Mutating a nanobody against the signal recognition particle 19 kDa protein

The target was the signal recognition particle 19 kDa protein from Methanomicrobiales, or possibly one domain of it.

Target sequence: MEKGECILYPCYFNAALSRAEGRRVPRNIAAKGPNANDVERALRRLGIACQAEEHHHPAHWARHEGRIIATYTGKKEALIKKVARAIEVRK

Starting nanobody, numbered sequentially along the chain: QVQLVESGGGLVQPGGRLRLSCAASGFTFDEYGMQWYRQSPGTERELVAAIGYEGIPSDYGDSVKGRFTISRDNAKTTVYLEMNSLKPEDTATYYCSAFDRRGRYWGRGTQVTVSS

Computed backbone of the complex, before any changes:
Amino acid sequence: MEKGECILYPCYFNAALSRAEGRRVPRNIAAKGPNANDVERALRRLGIACQAEEHHHPAHWARHEGRIIATYTGKKEALIKKVARAIEVRK
Amino acid sequence: QVQLVESGGGLVQPGGRLRLSCAASGFTFDEYGMQWYRQSPGTERELVAAIGYEGIPSDYGDSVKGRFTISRDNAKTTVYLEMNSLKPEDTATYYCSAFDRRGRYWGRGTQVTVSS
Repeated sequence: MEKGECILYPCYFNAALSRAEGRRVPRNIAAKGPNANDVERALRRLGIACQAEEHHHPAHWARHEGRIIATYTGKKEALIKKVARAIEVRK
Repeated sequence: QVQLVESGGGLVQPGGRLRLSCAASGFTFDEYGMQWYRQSPGTERELVAAIGYEGIPSDYGDSVKGRFTISRDNAKTTVYLEMNSLKPEDTATYYCSAFDRRGRYWGRGTQVTVSS
């Protein structure tokens, strides 16, 4: 049974964070200070249906960033990498 | 207002082929990702395929990988689902979908029946 929902937090993609702080991609494909809108925009670019929620990341610093629920049937780690590559890089 | 109209469904034997089309209007088509879903009686609607607005497929359901191909033609504001090697378990109503911040839009669906 493949439900196809993945929860994504902006911290997964944040180049300024260590992996212990929540980053889940290598820094060379991470973004500077990504927010929920950046993640949502990347998912729309990929054609992946999603909904933003005003939920705190459980780990503190991101308590007002929200999270994104994405419809995806593959592995979450693969989606995270696709999203990282689709995020517009901030300088 | 958003309109999505599916066509191309029908009755086909196992191993057969069908091409579904979804004509879209009422929004800026080349700025939206598009999806195909399907639903059989007694089941939840499930994702079949997704495609980004640049024309690159981004997801296929595990049961259709290698057999179905999603594509789009932005000049015709149409998304397609090419279905090959059809099986009885592909029998379902197929829905075209577009998604934005306000929610998801659905077509009325087109029936695909795969039977001997």

All structures here were computed models of target and binder together, so every binding outcome is a prediction, not a measurement.

The first round put glutamine in place of the binder's Phe99, a CDR3 residue that lay against the target's Arg44, Ala49 and Cys50. With this mutation, predicted binding went up sharply. Gln99 made a hydrogen bond to the backbone of Cys50, which suggests that this strand edge was better served by a polar partner than by an aromatic ring. The mutation was kept.

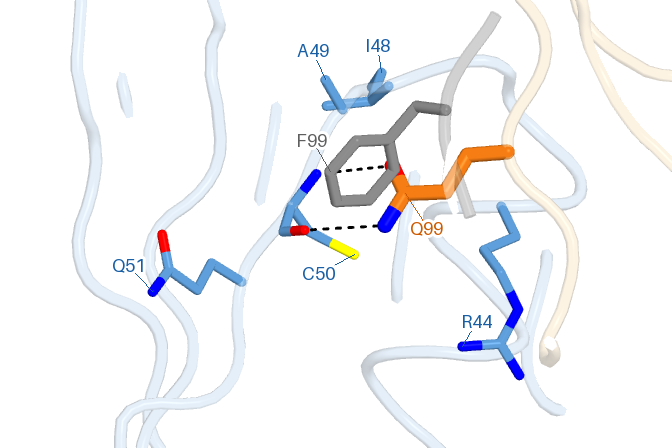
Glutamine in place of Phe99 near target Arg44, Ala49 and Cys50, with the old side chain gray, the new one orange and target residues blue. Here and below, any dashes link polar atoms that lie close in one sampled model; the text goes by what most predictions agree on, which may be fewer bonds.

Round two tried lysine in place of CDR3's Arg101, which only grazed the target's Arg44. The mutation left predicted binding about where it was. Lysine kept both the positive charge and the marginal contact, so there was probably little to distinguish the two. Arg101 stayed.

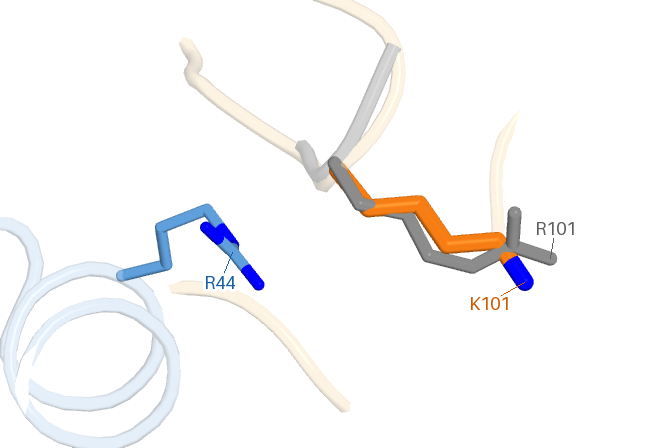
Lysine in place of Arg101, with target Arg44.

Round three made two mutations in CDR1: serine in place of Phe29, which had no steady target contact, and aspartate in place of Glu31, which brushed the target's Arg45. The predicted affinity was an improvement over the best design so far. Ser29 also stayed clear of the target, but Asp31 packed against Arg45 and formed a salt bridge with it, while the binder's Tyr32 lost its packing on Arg44. The shorter acid may have placed its charge better, though the two mutations were never tested apart and neither can take sole credit. Both were carried forward.

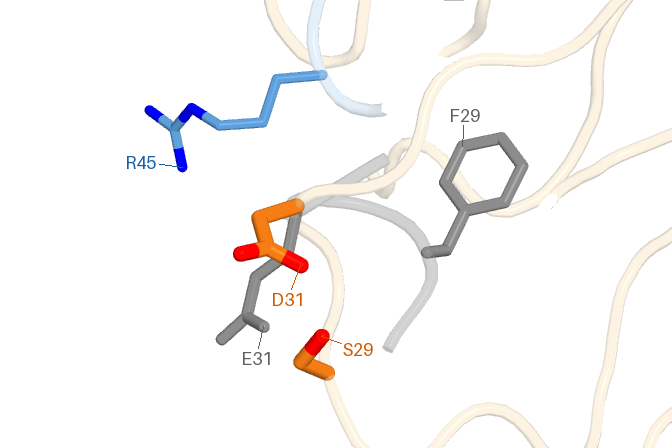
Serine in place of Phe29 and aspartate in place of Glu31, with target Arg45.

Round four put leucine in place of the binder's Gln99, which rested on the target's Arg44 and hydrogen bonded to the Cys50 backbone. The modelled affinity trailed far behind that of the best design so far. Leucine still packed on Arg44, but its side chain cannot form hydrogen bonds. As with phenylalanine, hydrophobic contact seemed a poor substitute for the link to Cys50.

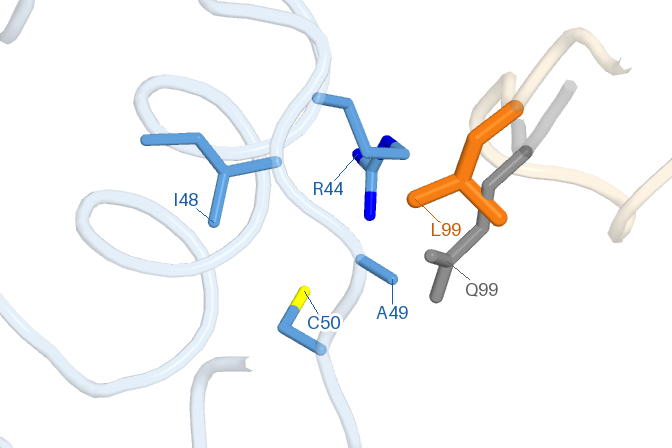
Leucine in place of Gln99, with target Arg44, Ala49 and Cys50.

Round five tried serine in place of the same Gln99, with its contacts to Arg44 and Cys50. With serine there, predicted binding went down. The Arg44 packing survived and the Cys50 bond did not. Serine is polar but presumably too short to reach, so the position appeared to need length as well as polarity. Gln99 was retained.

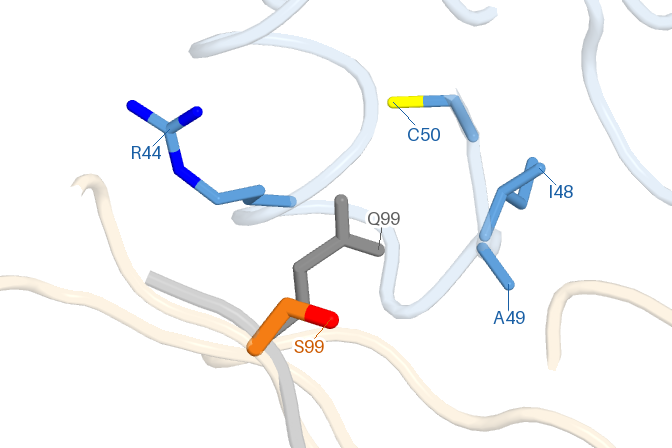
Serine in place of Gln99, with target Arg44, Ala49 and Cys50.

Round six put arginine in place of CDR2's Tyr53, which packed on the target's Arg45 and shared a backbone-to-backbone hydrogen bond with it. This left computed binding essentially as it was. Arg53 preserved both contacts, although it brought two positive charges close together. The backbone bond and a long side chain to pack with may have mattered more than the ring itself. Tyr53 stayed.

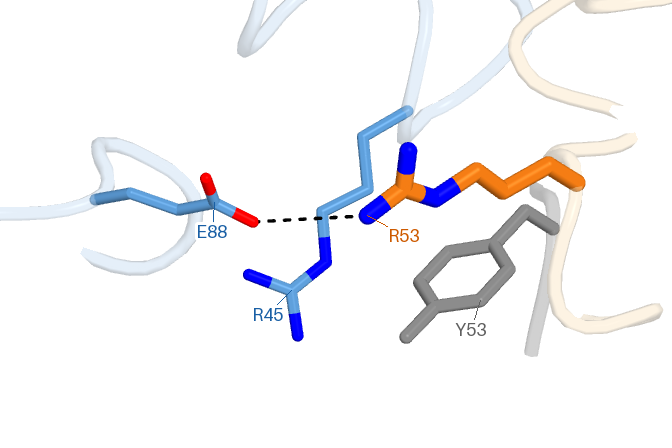
Arginine in place of Tyr53, with target Arg45 and Glu88.

Round seven tried tryptophan in place of CDR2's Gly52, whose backbone hydrogen bonded to that of the target's Leu46. The predicted affinity showed a steep decline from the best design so far, and the variant could not be placed on the target with confidence. Where two main chains approach this closely, there was probably no room for a large side chain.

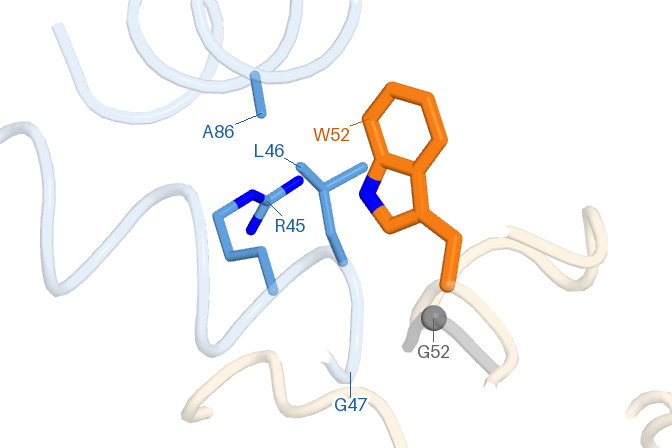
Tryptophan in place of Gly52, with target Arg45, Leu46 and Gly47.

Round eight put leucine in place of the neighbouring Ile51, which made only faint contact with the target's Leu46 and Gly47. The computed affinity fell far short of that of the best design so far, again without a reliable pose. Such light contacts do not explain so large a loss. The beta-branched isoleucine may instead have helped hold CDR2 in shape.

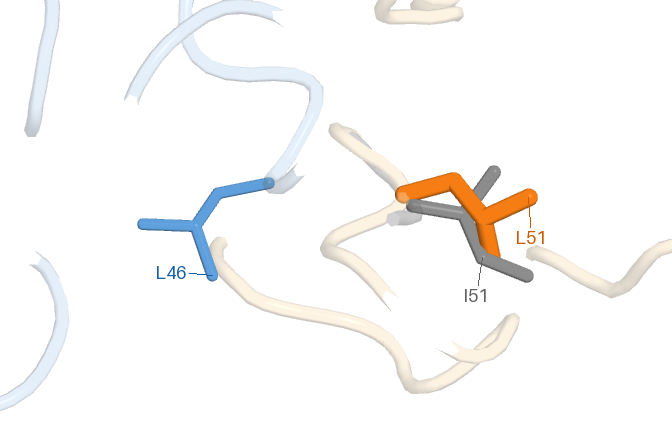
Leucine in place of Ile51, with the variant laid onto the earlier design's pose and target Leu46 drawn.

Round nine tried tyrosine in place of Ile51, at the same fringe of the target's Leu46 and Gly47. With this mutation, predicted binding dropped sharply. The pose shifted, and Tyr51 only brushed Gly47. The binder picked up contacts from Gln99 to the target's Ala49, Arg104 to Thr71 and Trp106 to Glu2, but lost Asp31's hold on Arg45 and the backbone bond from its Gly33 to Arg44. The new contacts apparently could not make up for unseating CDR1.

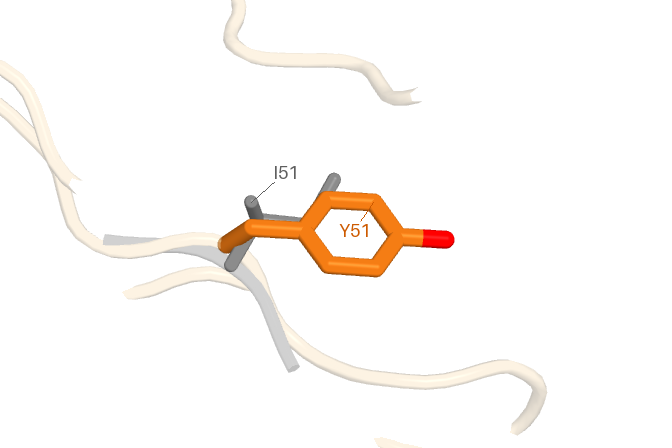
Tyrosine in place of Ile51, with the old binder laid onto the new pose and no target residue near enough to draw.

Round ten put proline in place of the binder's Gly52, the backbone partner of the target's Leu46. This weakened modelled binding greatly and left no trustworthy pose. Proline has no amide hydrogen and restricts the main chain, and its ring also adds bulk. Any of these could have spoiled the close approach that glycine allowed.

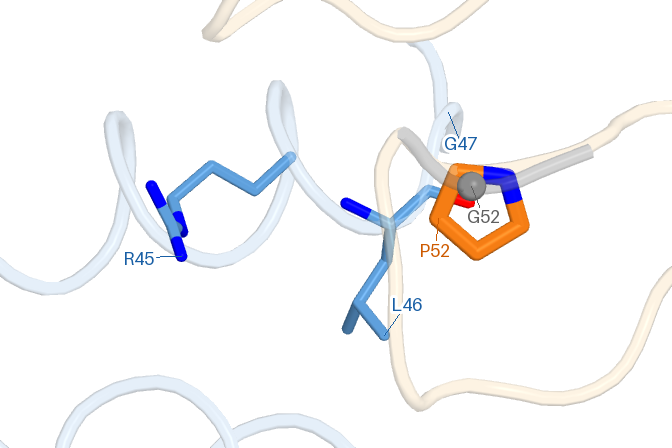
Proline in place of Gly52, with the variant laid onto the earlier design's pose beside target Arg45, Leu46 and Gly47.

Round eleven tried proline in place of CDR2's Asp59, which packed on the target's Tyr72 and Thr73 and hydrogen bonded to both the backbone and side chain of Thr73. The predicted affinity was a decline from the best design so far. Pro59 touched Tyr72 and Gly74 and made one bond to Thr73 through its backbone. The binder's Glu54 gained a salt bridge to Arg45, but its Ser58 lost hold of Leu46 and Ile48, and its Tyr60 lost a backbone bond to Thr73. Proline seemed to disturb the residues on both sides of it.

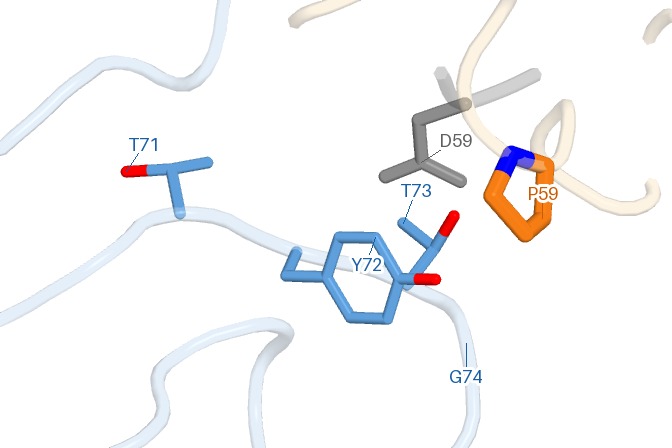
Proline in place of Asp59, with target Tyr72, Thr73 and Gly74.

Round twelve put glutamate in place of Asp59, against the same Tyr72 and Thr73 of the target. The modelled affinity lagged far behind that of the best design so far. Glu59 kept both hydrogen bonds to Thr73, and the Glu54 salt bridge appeared again, but the packing on Thr73 and the bond from Tyr60 were lost. The extra methylene may have pushed this stretch out of position, although the contacts do not explain why it cost more than proline. Asp59 remained.

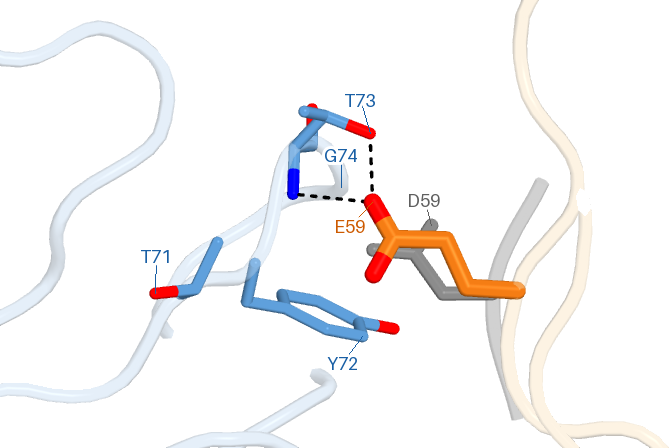
Glutamate in place of Asp59, with target Tyr72, Thr73 and Gly74.

Round thirteen tried leucine in place of CDR1's Gly33, which was bonded backbone to backbone with the target's Arg44. With leucine there, predicted binding went down a long way. Leu33 packed on Arg44, Gly47 and Ile48, but the backbone bond disappeared and the pose shifted. The binder's Asp31 moved from Arg45 to Arg44, its Tyr53 also met Arg44, and its Gln35 lost a hydrogen bond to the Gly47 backbone. The added side chain probably wedged the two main chains apart.

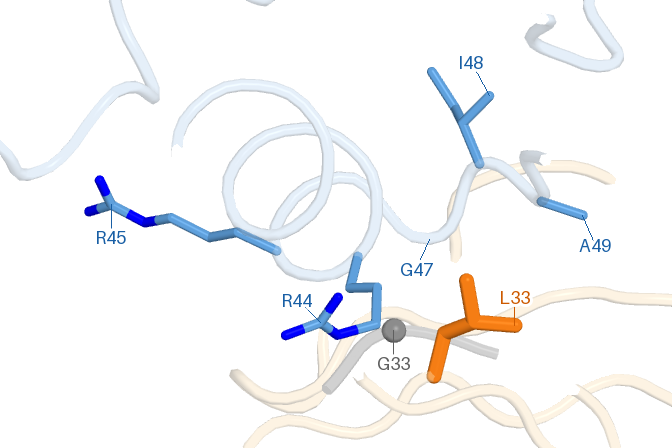
Leucine in place of Gly33, with target Arg44, Gly47 and Ile48.

Round fourteen put leucine in place of CDR3's Arg104, which scarcely reached the target's Ala49. The mutation weakened predicted binding. Leu104 had no steady contact, and the other changes lay elsewhere: Asp31 again swapped Arg45 for Arg44, Tyr53 packed on Arg44, and Gly33 lost its backbone bond. Arg104 may have supported the binding loops indirectly, though the contacts did not show how.

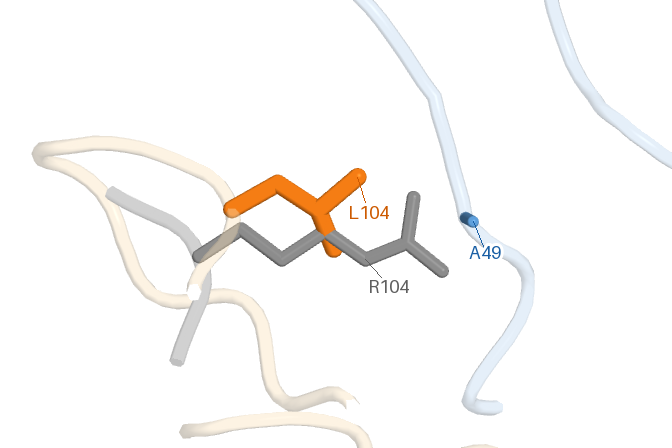
Leucine in place of Arg104, with target Ala49.

Round fifteen tried asparagine in place of CDR2's Ser58, which hydrogen bonded to the backbone of the target's Leu46 and packed on Ile48. The predicted affinity improved on the best design so far. Asn58 gave up the Ile48 packing but kept the Leu46 bond and added one to the target's Lys82. An amide can donate and accept at once, which probably let it bridge the two. The Glu54 salt bridge to Arg45 also formed, but it had appeared in both weaker variants at position 59, so it was no guarantee of a gain. Asn58 was carried forward.

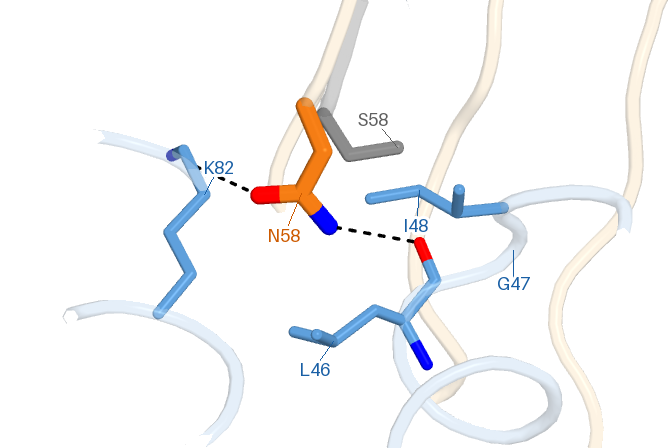
Asparagine in place of Ser58, with target Leu46, Ile48 and Lys82.

Round sixteen returned to tyrosine in place of Ile51, now in the design carrying Asn58, where the isoleucine still just touched the target's Leu46 and Gly47. The computed affinity was far below that of the best design so far. The binder took a different pose, with Tyr51 only skimming Gly47. Together with the earlier leucine and tyrosine variants, this suggested that Ile51 helped set how the binder sat on the target.

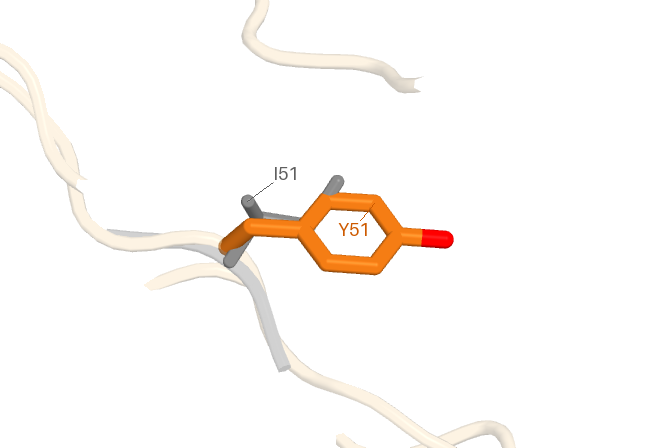
Tyrosine in place of Ile51 in the Asn58 design, with the old binder laid onto the new pose and no target residue near enough to draw.

Round seventeen combined phenylalanine in place of the binder's Tyr32, which lightly touched the target's Arg44 and Arg45, with leucine in place of Gly52, the backbone partner of Leu46. With both mutations, predicted binding fell steeply, and no dependable pose emerged. Leu52 was the natural suspect after the tryptophan and proline results, but the effect of losing the Tyr32 hydroxyl could not be separated out.

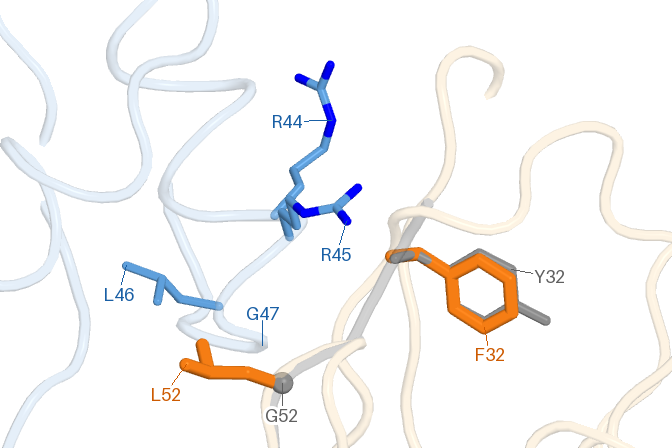
Phenylalanine in place of Tyr32 and leucine in place of Gly52, with the variant laid onto the earlier design's pose beside target Arg44, Arg45 and Leu46.

The best design overall came from round fifteen and carried Ser29, Asp31, Asn58 and Gln99. It was predicted to bind far better than the starting nanobody, with moderate confidence in the modelled interface.

Final sequence: QVQLVESGGGLVQPGGRLRLSCAASGFTSDDYGMQWYRQSPGTERELVAAIGYEGIPNDYGDSVKGRFTISRDNAKTTVYLEMNSLKPEDTATYYCSAQDRRGRYWGRGTQVTVSS

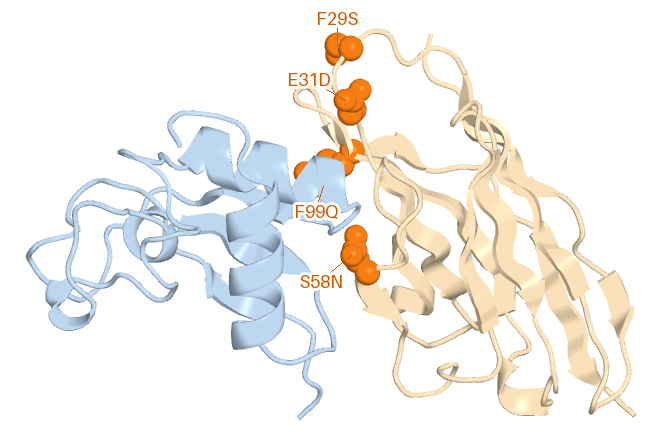
The whole final complex, with the target pale blue, the binder pale orange and side chains that differ from the start as orange spheres.

For this target, the predictions favored a binder that hydrogen bonded closely to the exposed backbone from Arg44 to Cys50. On the binder, that meant glycines at 33 and 52 and the backbone of 53, along with amide side chains of suitable reach: Gln35 for the target's Gly47, Asn58 for Leu46 and Lys82, and Gln99 for Cys50. Acids complemented the target's basic helix, with Asp30 facing Arg41 and Arg44, and Asp31 and Glu54 facing Arg45. The short acid Asp59 and the backbone of Tyr60 held the target's Thr73.

The predictions also favored keeping the binder's Ile51 and Arg104, little as they touched the target, while tolerating arginine at 53 and lysine at 101. They argued against bulk at either glycine, a hydrophobic or short side chain at 99, and proline or a longer acid at 59.